# Reading an antibody interface with a glutaredoxin family protein

A leucine stands at the end of a helix, directly after an aspartate and a glutamate, placing a greasy side chain beside an acidic patch. It marks the site addressed by an antibody Fv on the target, a glutaredoxin family protein from Undibacterium. Every structure and outcome here is computed, and none is measured.

Target sequence: MNQFTLYSRSYCHLCDDMLQQLLPYQAQYAFEIKVIDLDTEASPELLAIYDELVPVLLGQKEGAEPQQICHYFLDAVKLKAFFDE

Starting antibody: VH: EVQLVQSGAEVKKPGASVKVSCKASGYNVTDGFTHWVRQAPGQGLEWIGGIAPRFDETKYRQKFQGRVTMTADTSTSTVYMELSSLRSEDTAVYYCARRSRIYDPSRGLVFRFVWGQGTLVTVSS VL: DVQVTQSPSSLSASVGDRVTITCRSSQSLDDSDGDSEFSWYLHKPGKAPQLLIYEISNRASGVPDRFSGSGSGTDFTLTISSLQPEDFATYYCMQSLRPVMTFGQGTKVEIK

A model of the two together, with the target as the first chain:
């Protein structure tokens, strides 16, 4: 099963928007979503990588390494490409 | 410890191009967003743009669109800013910078803004 | 296109004076909650800019208690409660709507 990780912050409208735009794809595709809130769950490594860039969406095929899909705004073209792989 | 070290001063003629480098240590330039800011003599700070190498993404202030190109070489941990069609108004000190939040045990999440030492670019006839 | 207007452009003051610098933004921070940030910087000739205040009112590491920031919406203020000799510099506010950074024009604080 495909898994998405959404790096987020508390009280983040762009983060909420990305999640809300991703959820309807569950009608067509099987996947789970894990949300990581950098305000409460951050490690120094995660802050260094993602903090300036949130929201950040990673996608992972079963048995594969995570790959970066998009950030700030959901990119439907890149998301579709991830699903079609 | 995060440090940004820039290439040395440049003297250019109008119409030429300049490429300034910004080498990072203490982190990977692939991560986060690297900003470029300049200050012309007698002027304020002016944001030029920045690059997020992980997403192959650049953002430029509209004023510089078409004249600026930012690139990264992740193997050397270096970001470049190239400004073309130089004019005397482009004489300035150019800074690279990285803004991030870091965990402070006593204060929680705090901002850290690391700046390069600056690169003087002089455009003169 | 965010615009940030800073005032005054310069001021003369004596050691011990209370100094107030203001910025007004064309776009409210409330319109971009979580995606926008407001900060203040000190800049001296020959040095890189130094962060003083982040997220409106938080002092950066090593910044003395005499510096304070306040404001909301579109109106923001930096206050130096008792000016010291090392405080003669140019001060900038900055609004970030990530990743874009928009600086005020700067306020030069000079010795009287």
């Amino acid at each position: 099963m495909n898994q998405f990780t959404l790096y987020s912050r508390s009280y983040c409208h762009l983060c909420d928007d990305m999640l809300q735009q991703l959820l309807p794809y569950q009608a067509q595709y099987a996947f789970e979503i894990k949300v990581i809130d950098l305000d409460t769950e951050a490690s120094p490594e995660l802050l260094a990588i993602y903090d300036e860039l949130v929201p950040v969406l990673l996608g992972q095929k079963e048995g594969a390494e995570p790959q970066q899909i998009c950030h700030y705004f959901l990119d439907a073209v890149k998301l579709k490409a991830f699903f079609d792989e | 410890e995060v440090q940004l070290v820039q290439s040395g001063a440049e003297v250019k003629k109008p119409g030429a191009s300049v490429k300034v480098s910004c080498k990072a240590s203490g982190y990977n330039v692939t991560d986060g967003f690297t900003h470029w800011v300049r200050q012309a003599p007698g002027q304020g700070l002016e944001w030029i743009g920045g690059i997020a190498p992980r997403f192959d993404e650049t953002k430029y202030r509209q004023k510089f669109q078409g004249r600026v190109t930012m690139t990264a070489d992740t193997s050397t941990s270096t970001v470049y800013m190239e400004l073309s069609s130089l004019r005397s108004e482009d004489t300035a000190v150019y800074y690279c910078a990285r803004r991030s939040r870091i965990y402070d045990p006593s204060r929680g999440l705090v901002f850290r803004f690391v700046w390069g030492q600056g690169t003087l670019v002089t455009v003169s006839s | 296109d965010v615009q940030v207007t800073q005032s005054p452009s310069s001021l003369s003051a004596s050691v011990g004076d209370r100094v107030t610098i203001t910025c007004r933004s064309s776009q409210s921070l409330d319109d971009s909650d979580g995606d926008s940030e407001f900060s203040w910087y000190l800049h001296k000739p020959g040095k890189a800019p130094q962060l003083l205040i982040y997220e409106i009112s938080n002092r950066a590491s090593g910044v003395p208690d005499r510096f304070s920031g306040s404001g909301s919406g579109t109106d923001f203020t930096l206050t130096i409660s008792s000016l010291q000799p090392e405080d003669f510099a140019t001060y900038y506010c900055m609004q970030s709507l990530r990743p874009v950074m928009t600086f005020g024009q700067g306020t030069k604080v000079e010795i009287k």

Antibody residues are marked HC (heavy chain) or LC (light chain) and numbered sequentially along each chain. Unmarked numbered residues belong to the target. Each variant is compared with the baseline, the best design up to that point.

## 1. HC Arg99Tyr

Problem: HC Arg99, in CDR-H3, forms a salt bridge with target Glu52. What happens with tyrosine in its place?

Solution: Predicted affinity is lower, and arginine stays. The variant has no reliable pose, so the cause is uncertain, but a neutral ring cannot supply the charge that pairs with glutamate.

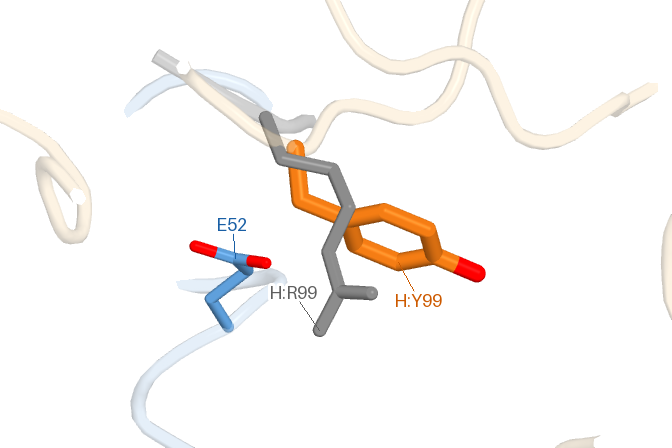
HC Arg99Tyr beside target Glu52, with the old side chain gray, the new one orange and the target blue. Here and below, any dashes link polar atoms that lie close in one sampled model; the text follows the consensus of the predictions, so the two can differ.

## 2. LC Arg98Asn

Problem: LC Arg98, in CDR-L3, hydrogen-bonds to the backbone of target Asp51 and rests against Glu52, close to the like charge of Arg9. How does asparagine compare?

Solution: The substitution is computed to be unfavorable and is dropped. Its contacts cannot be assigned with confidence. A short, neutral amide may serve this acidic stretch poorly, even though it would avoid repulsion from Arg9.

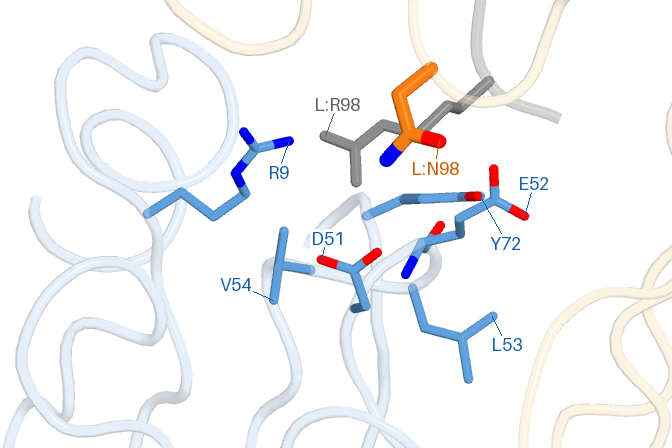
LC Arg98Asn with target Arg9, Asp51, Glu52 and their neighbors.

## 3. HC Arg98Tyr

Problem: HC Arg98, in CDR-H3, donates a hydrogen bond to the backbone of target Ala48. What does tyrosine do here?

Solution: The modelled interaction gets weaker, leaving the baseline unchanged. No dependable pose emerges, though a rigid ring may be less able than a flexible arginine to reach that backbone.

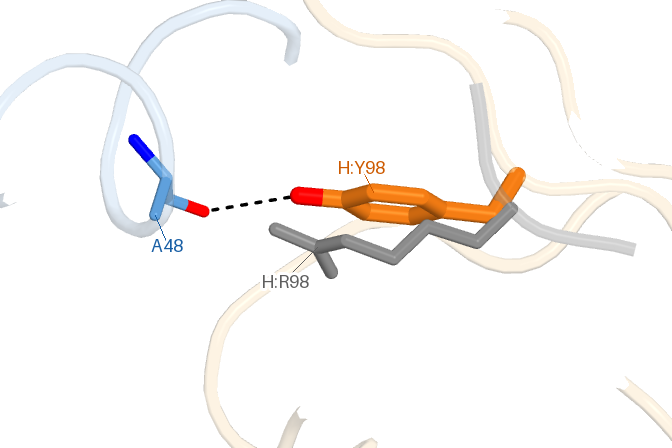
HC Arg98Tyr near target Ala48.

## 4. LC Arg98Lys

Problem: LC Arg98 touches target Asp51 and Glu52. What if lysine, also positive, replaces it?

Solution: Predicted affinity is about the same, and the baseline keeps arginine. Lysine remains near Arg9 but lacks the Asp51 hydrogen bond and the Glu52 contact. Together with the asparagine result, this suggests that a long, positive side chain matters more than those particular contacts.

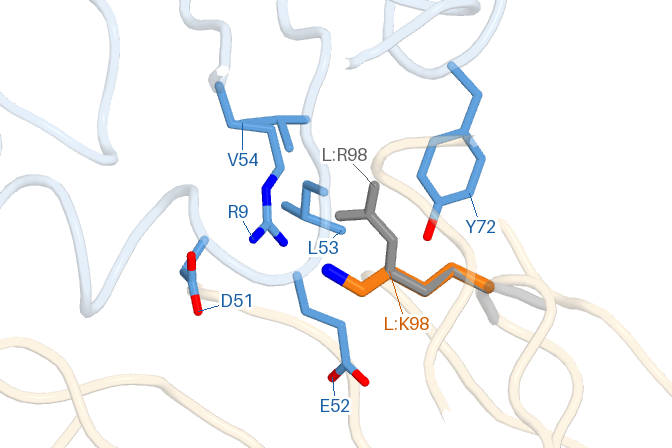
LC Arg98Lys with target Arg9, Asp51, Glu52 and their neighbors.

## 5. HC Gly32Ile

Problem: HC Gly32, in CDR-H1, shares a backbone-to-backbone hydrogen bond with target Ile49. What is the effect of isoleucine?

Solution: It is computed to be unfavorable, so glycine remains. The variant cannot be placed reliably. A branched side chain might crowd this close approach or alter the shape of the loop.

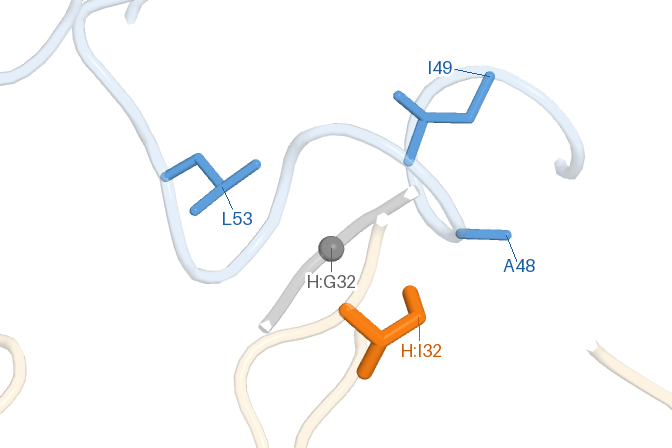
HC Gly32Ile alongside target Ala48, Ile49 and Leu53.

## 6. HC Tyr103Arg

Problem: HC Tyr103, in CDR-H3, only grazes target Leu47. How does arginine fare?

Solution: Predicted affinity is higher, and this variant becomes the baseline. Arginine hydrogen-bonds to the backbones of Leu38, Asp39 and Ala42, and its reach and multiple donors probably suit this group of carbonyl oxygens. Elsewhere, LC Arg98 gains a bond to the Val54 backbone and contact with Tyr72, while HC Leu109 loses contact with Leu47.

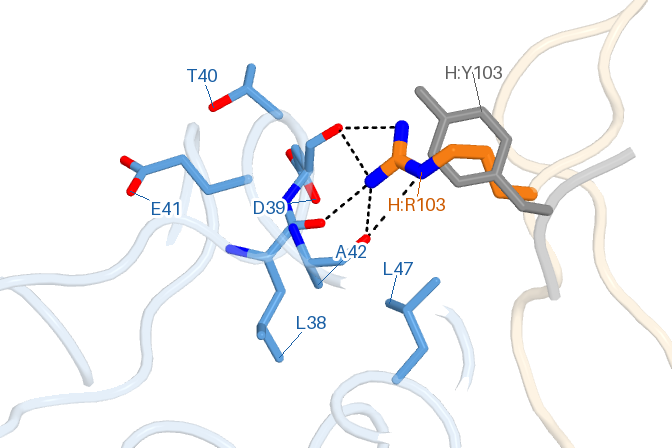
HC Tyr103Arg with target Leu38 through Ala42, and Leu47.

## 7. HC Arg54Phe

Problem: HC Arg54, in CDR-H2, lies against target Ile49 and Gln68 and hydrogen-bonds with the latter. What follows a change to phenylalanine?

Solution: The modelled interaction gets weaker, and the variant is set aside. The antibody adopts a different pose, with the ring against Tyr25, Leu74, Asp75 and Ala76. Arginine's bonding to Gln68, which a phenyl ring cannot reproduce, may help hold the original orientation.

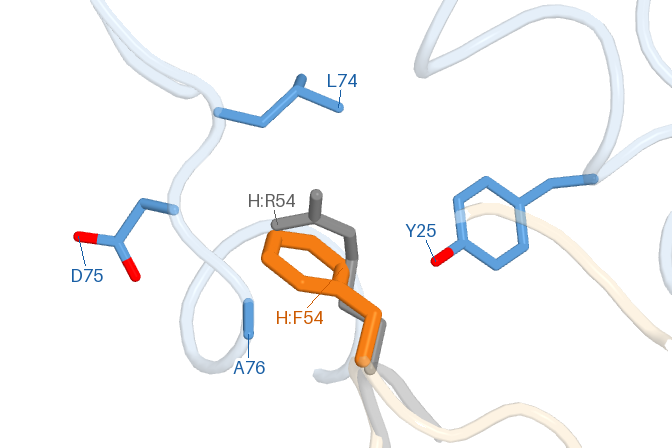
HC Arg54Phe, with the old binder laid onto the new pose, near target Tyr25, Leu74, Asp75 and Ala76.

## 8. HC Phe33Ile

Problem: HC Phe33, in CDR-H1, leans on target Leu53. What comes of trading its ring for isoleucine?

Solution: This substitution is computed to be favorable and is carried forward. Isoleucine keeps the Leu53 contact and adds one with Glu52, which LC Arg98 now also touches. A compact, branched hydrocarbon seems to fit the helix end more closely than a broad ring.

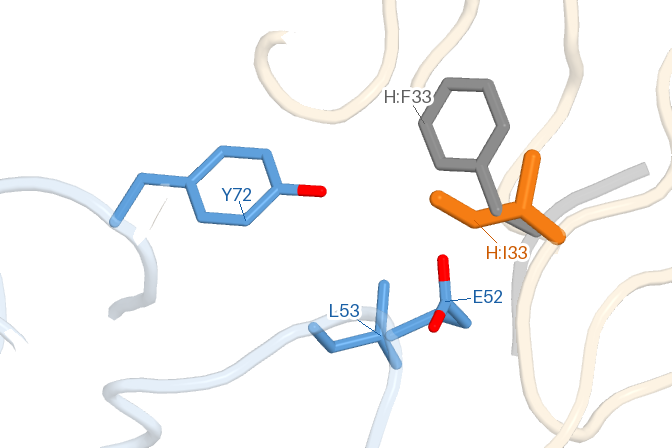
HC Phe33Ile beside target Glu52, Leu53 and Tyr72.

## 9. HC Arg101Glu

Problem: HC Arg101, in CDR-H3, forms salt bridges with target Asp39 and Asp51 while touching the positive Arg9. What does reversing its charge with glutamate do?

Solution: Predicted affinity is much lower, so arginine is retained. Glutamate pairs with Arg9 but forfeits both aspartate bridges and puts negative charge against Asp51. HC Arg99 picks up a bridge to Asp51, and HC Arg54 loses a hydrogen bond to Gln68. The aspartates apparently outweigh Arg9 in setting the preferred charge.

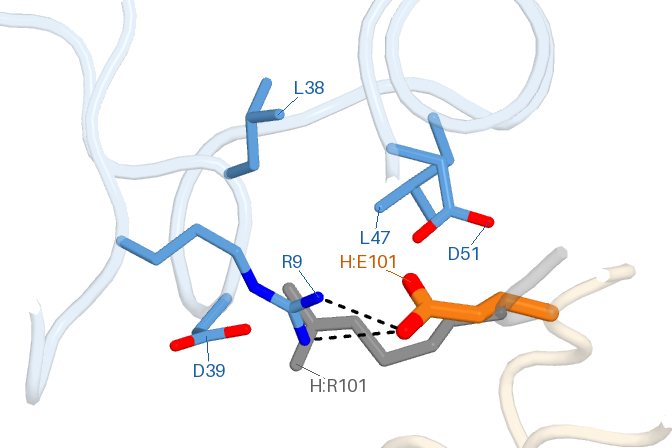
HC Arg101Glu among target Arg9, Leu38, Asp39, Leu47 and Asp51.

## 10. HC Ala52Val

Problem: HC Ala52, in CDR-H2, scarcely reaches target Leu53. How does valine compare?

Solution: The modelled interaction gets stronger, and valine joins the baseline. It sits against Leu53, plausibly filling a small nonpolar gap. LC Arg98 also gains a bond to the Glu52 backbone, while LC Asp35 loses its contacts with His13 and its bond to the Leu14 backbone.

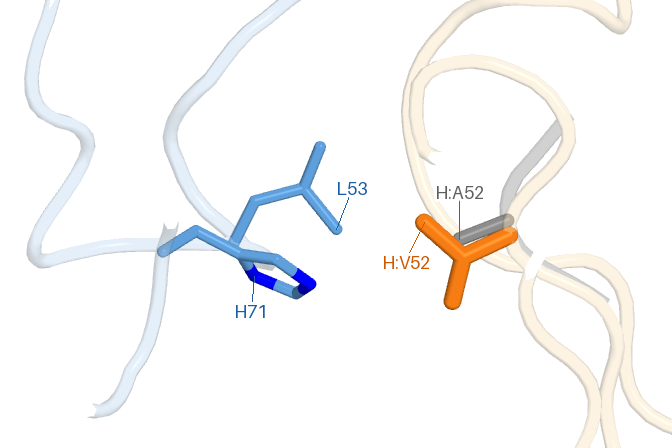
HC Ala52Val near target Leu53 and His71.

## 11. HC Asp31Ser

Problem: HC Asp31, in CDR-H1, rests on target Ile49. What happens with the smaller, neutral serine?

Solution: The substitution is computed to be strongly unfavorable and is not kept. The pose shifts: serine makes a backbone-to-backbone bond with Glu52, HC Arg54 meets Leu53, and HC Arg98 pairs with Asp51. Meanwhile, HC Ile33 and HC Val52 both leave Leu53, and HC Ile33 also leaves Glu52. That lost packing may account for the cost, but the contacts do not explain why the pose moves.

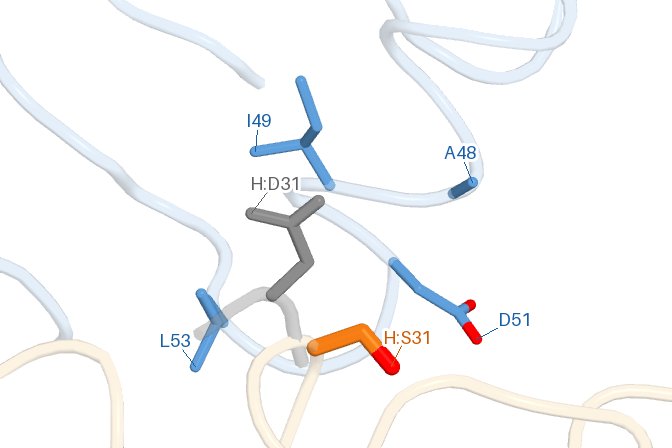
HC Asp31Ser with target Ala48, Ile49, Asp51 and Leu53.

## 12. HC Leu109Lys

Problem: In the current baseline, HC Leu109 of CDR-H3 touches target Asp39 and Leu47. What does lysine bring?

Solution: The modelled interaction gets much weaker, and leucine stays. Lysine forms a salt bridge with Asp39 and bonds to its backbone, but no longer touches Leu47. HC Arg101 also loses its packing against Arg9, and LC Arg98 its bond to Val54. The new charge pair probably cannot repay the lost nonpolar contact and the cost of stripping water from lysine.

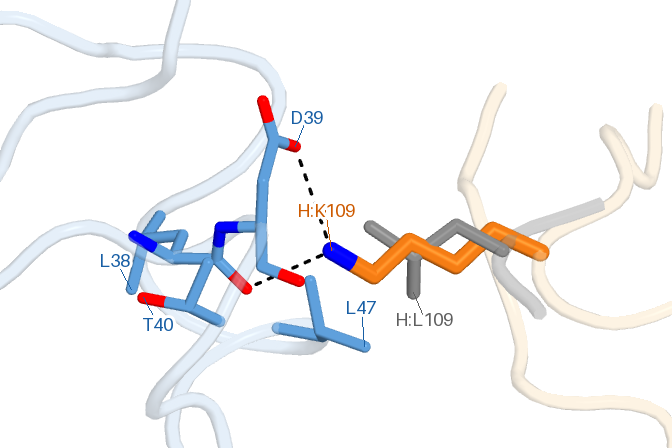
HC Leu109Lys beside target Leu38, Asp39, Thr40 and Leu47.

## 13. HC Arg99His

Problem: HC Arg99 still pairs with target Glu52. How does histidine behave there?

Solution: Predicted affinity is far lower, and the baseline stands. Histidine touches Glu52 and hydrogen-bonds to it without forming a salt bridge, while LC Arg98 loses its Val54 and Tyr72 contacts. Because histidine is usually neutral, this result and the tyrosine variant both point to a need for positive charge with long reach.

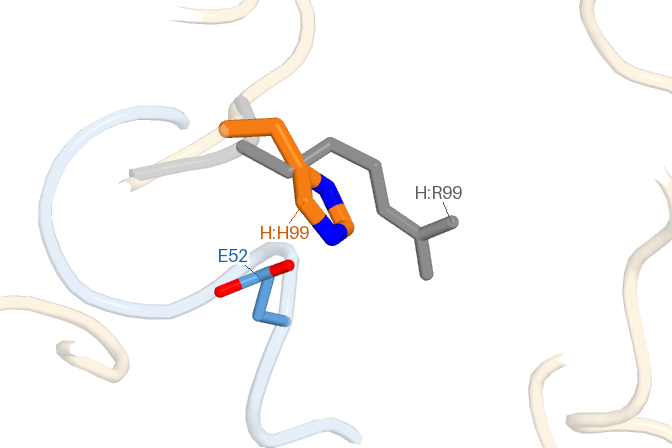
HC Arg99His next to target Glu52.

## 14. HC Arg98Phe

Problem: HC Arg98 bonds to the backbone of target Ala48. What is the effect of phenylalanine?

Solution: The change is computed to be unfavorable and is discarded. The ring only brushes Ala48, although HC Arg101 gains a backbone hydrogen bond with Asp51. As with tyrosine, the likely drawback is the loss of a flexible donor that reaches the carbonyl.

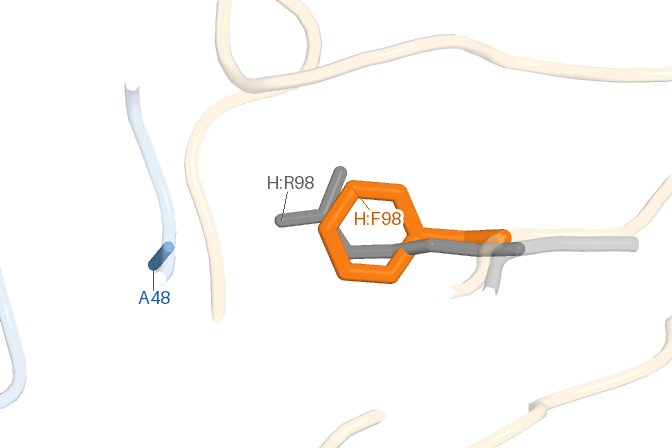
HC Arg98Phe near target Ala48.

## 15. HC Phe55Tyr

Problem: HC Phe55, in CDR-H2, nestles among target Leu53, Val56, Gln68, Cys70 and His71. What difference does tyrosine's hydroxyl make?

Solution: Predicted affinity is lower, so phenylalanine is kept. Tyrosine still touches Leu53, Gln68 and His71 but loses Val56 and Cys70. The polar hydroxyl may keep the ring from settling against these nonpolar residues.

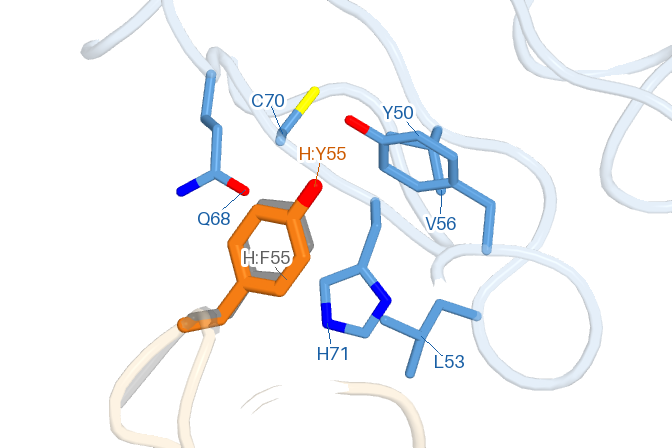
HC Phe55Tyr among target Tyr50, Leu53, Val56, Gln68, Cys70 and His71.

## The resulting design

The best design overall carries HC Phe33Ile, HC Ala52Val and HC Tyr103Arg. Its predicted affinity is much higher than that of the starting antibody, and its interface is modelled with confidence.

Final antibody: VH: EVQLVQSGAEVKKPGASVKVSCKASGYNVTDGITHWVRQAPGQGLEWIGGIVPRFDETKYRQKFQGRVTMTADTSTSTVYMELSSLRSEDTAVYYCARRSRIRDPSRGLVFRFVWGQGTLVTVSS VL: DVQVTQSPSSLSASVGDRVTITCRSSQSLDDSDGDSEFSWYLHKPGKAPQLLIYEISNRASGVPDRFSGSGSGTDFTLTISSLQPEDFATYYCMQSLRPVMTFGQGTKVEIK

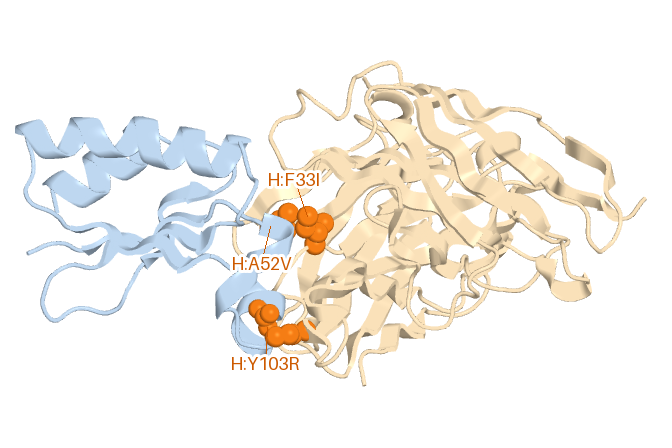
The whole final complex, with the target pale blue, the binder pale orange and the side chains that differ from the start as orange spheres.

## What does this target want from a binder?

The predictions favor arginines facing the target's acidic side chains and backbone carbonyls. HC Arg99 pairs with Glu52, HC Arg101 bridges Asp39 and Asp51, HC Arg98 reaches Ala48, and HC Arg103 bonds to the backbone around Asp39. At LC position 98, arginine and lysine do about equally well.

Around Leu53, the predictions favor closely fitted nonpolar side chains: HC Ile33, HC Val52 and HC Phe55. They also favor keeping HC Leu109 against Leu47, HC Arg54 at Gln68, and HC Asp31 and HC Gly32 in the loop beside Ile49.

They argue against replacing the HC interface arginines with rings or an acid, placing a bulky residue at HC position 32 or serine at HC position 31, and adding polarity at HC positions 55 and 109. A new salt bridge is not enough to raise predicted affinity when it displaces contacts that suit the site better.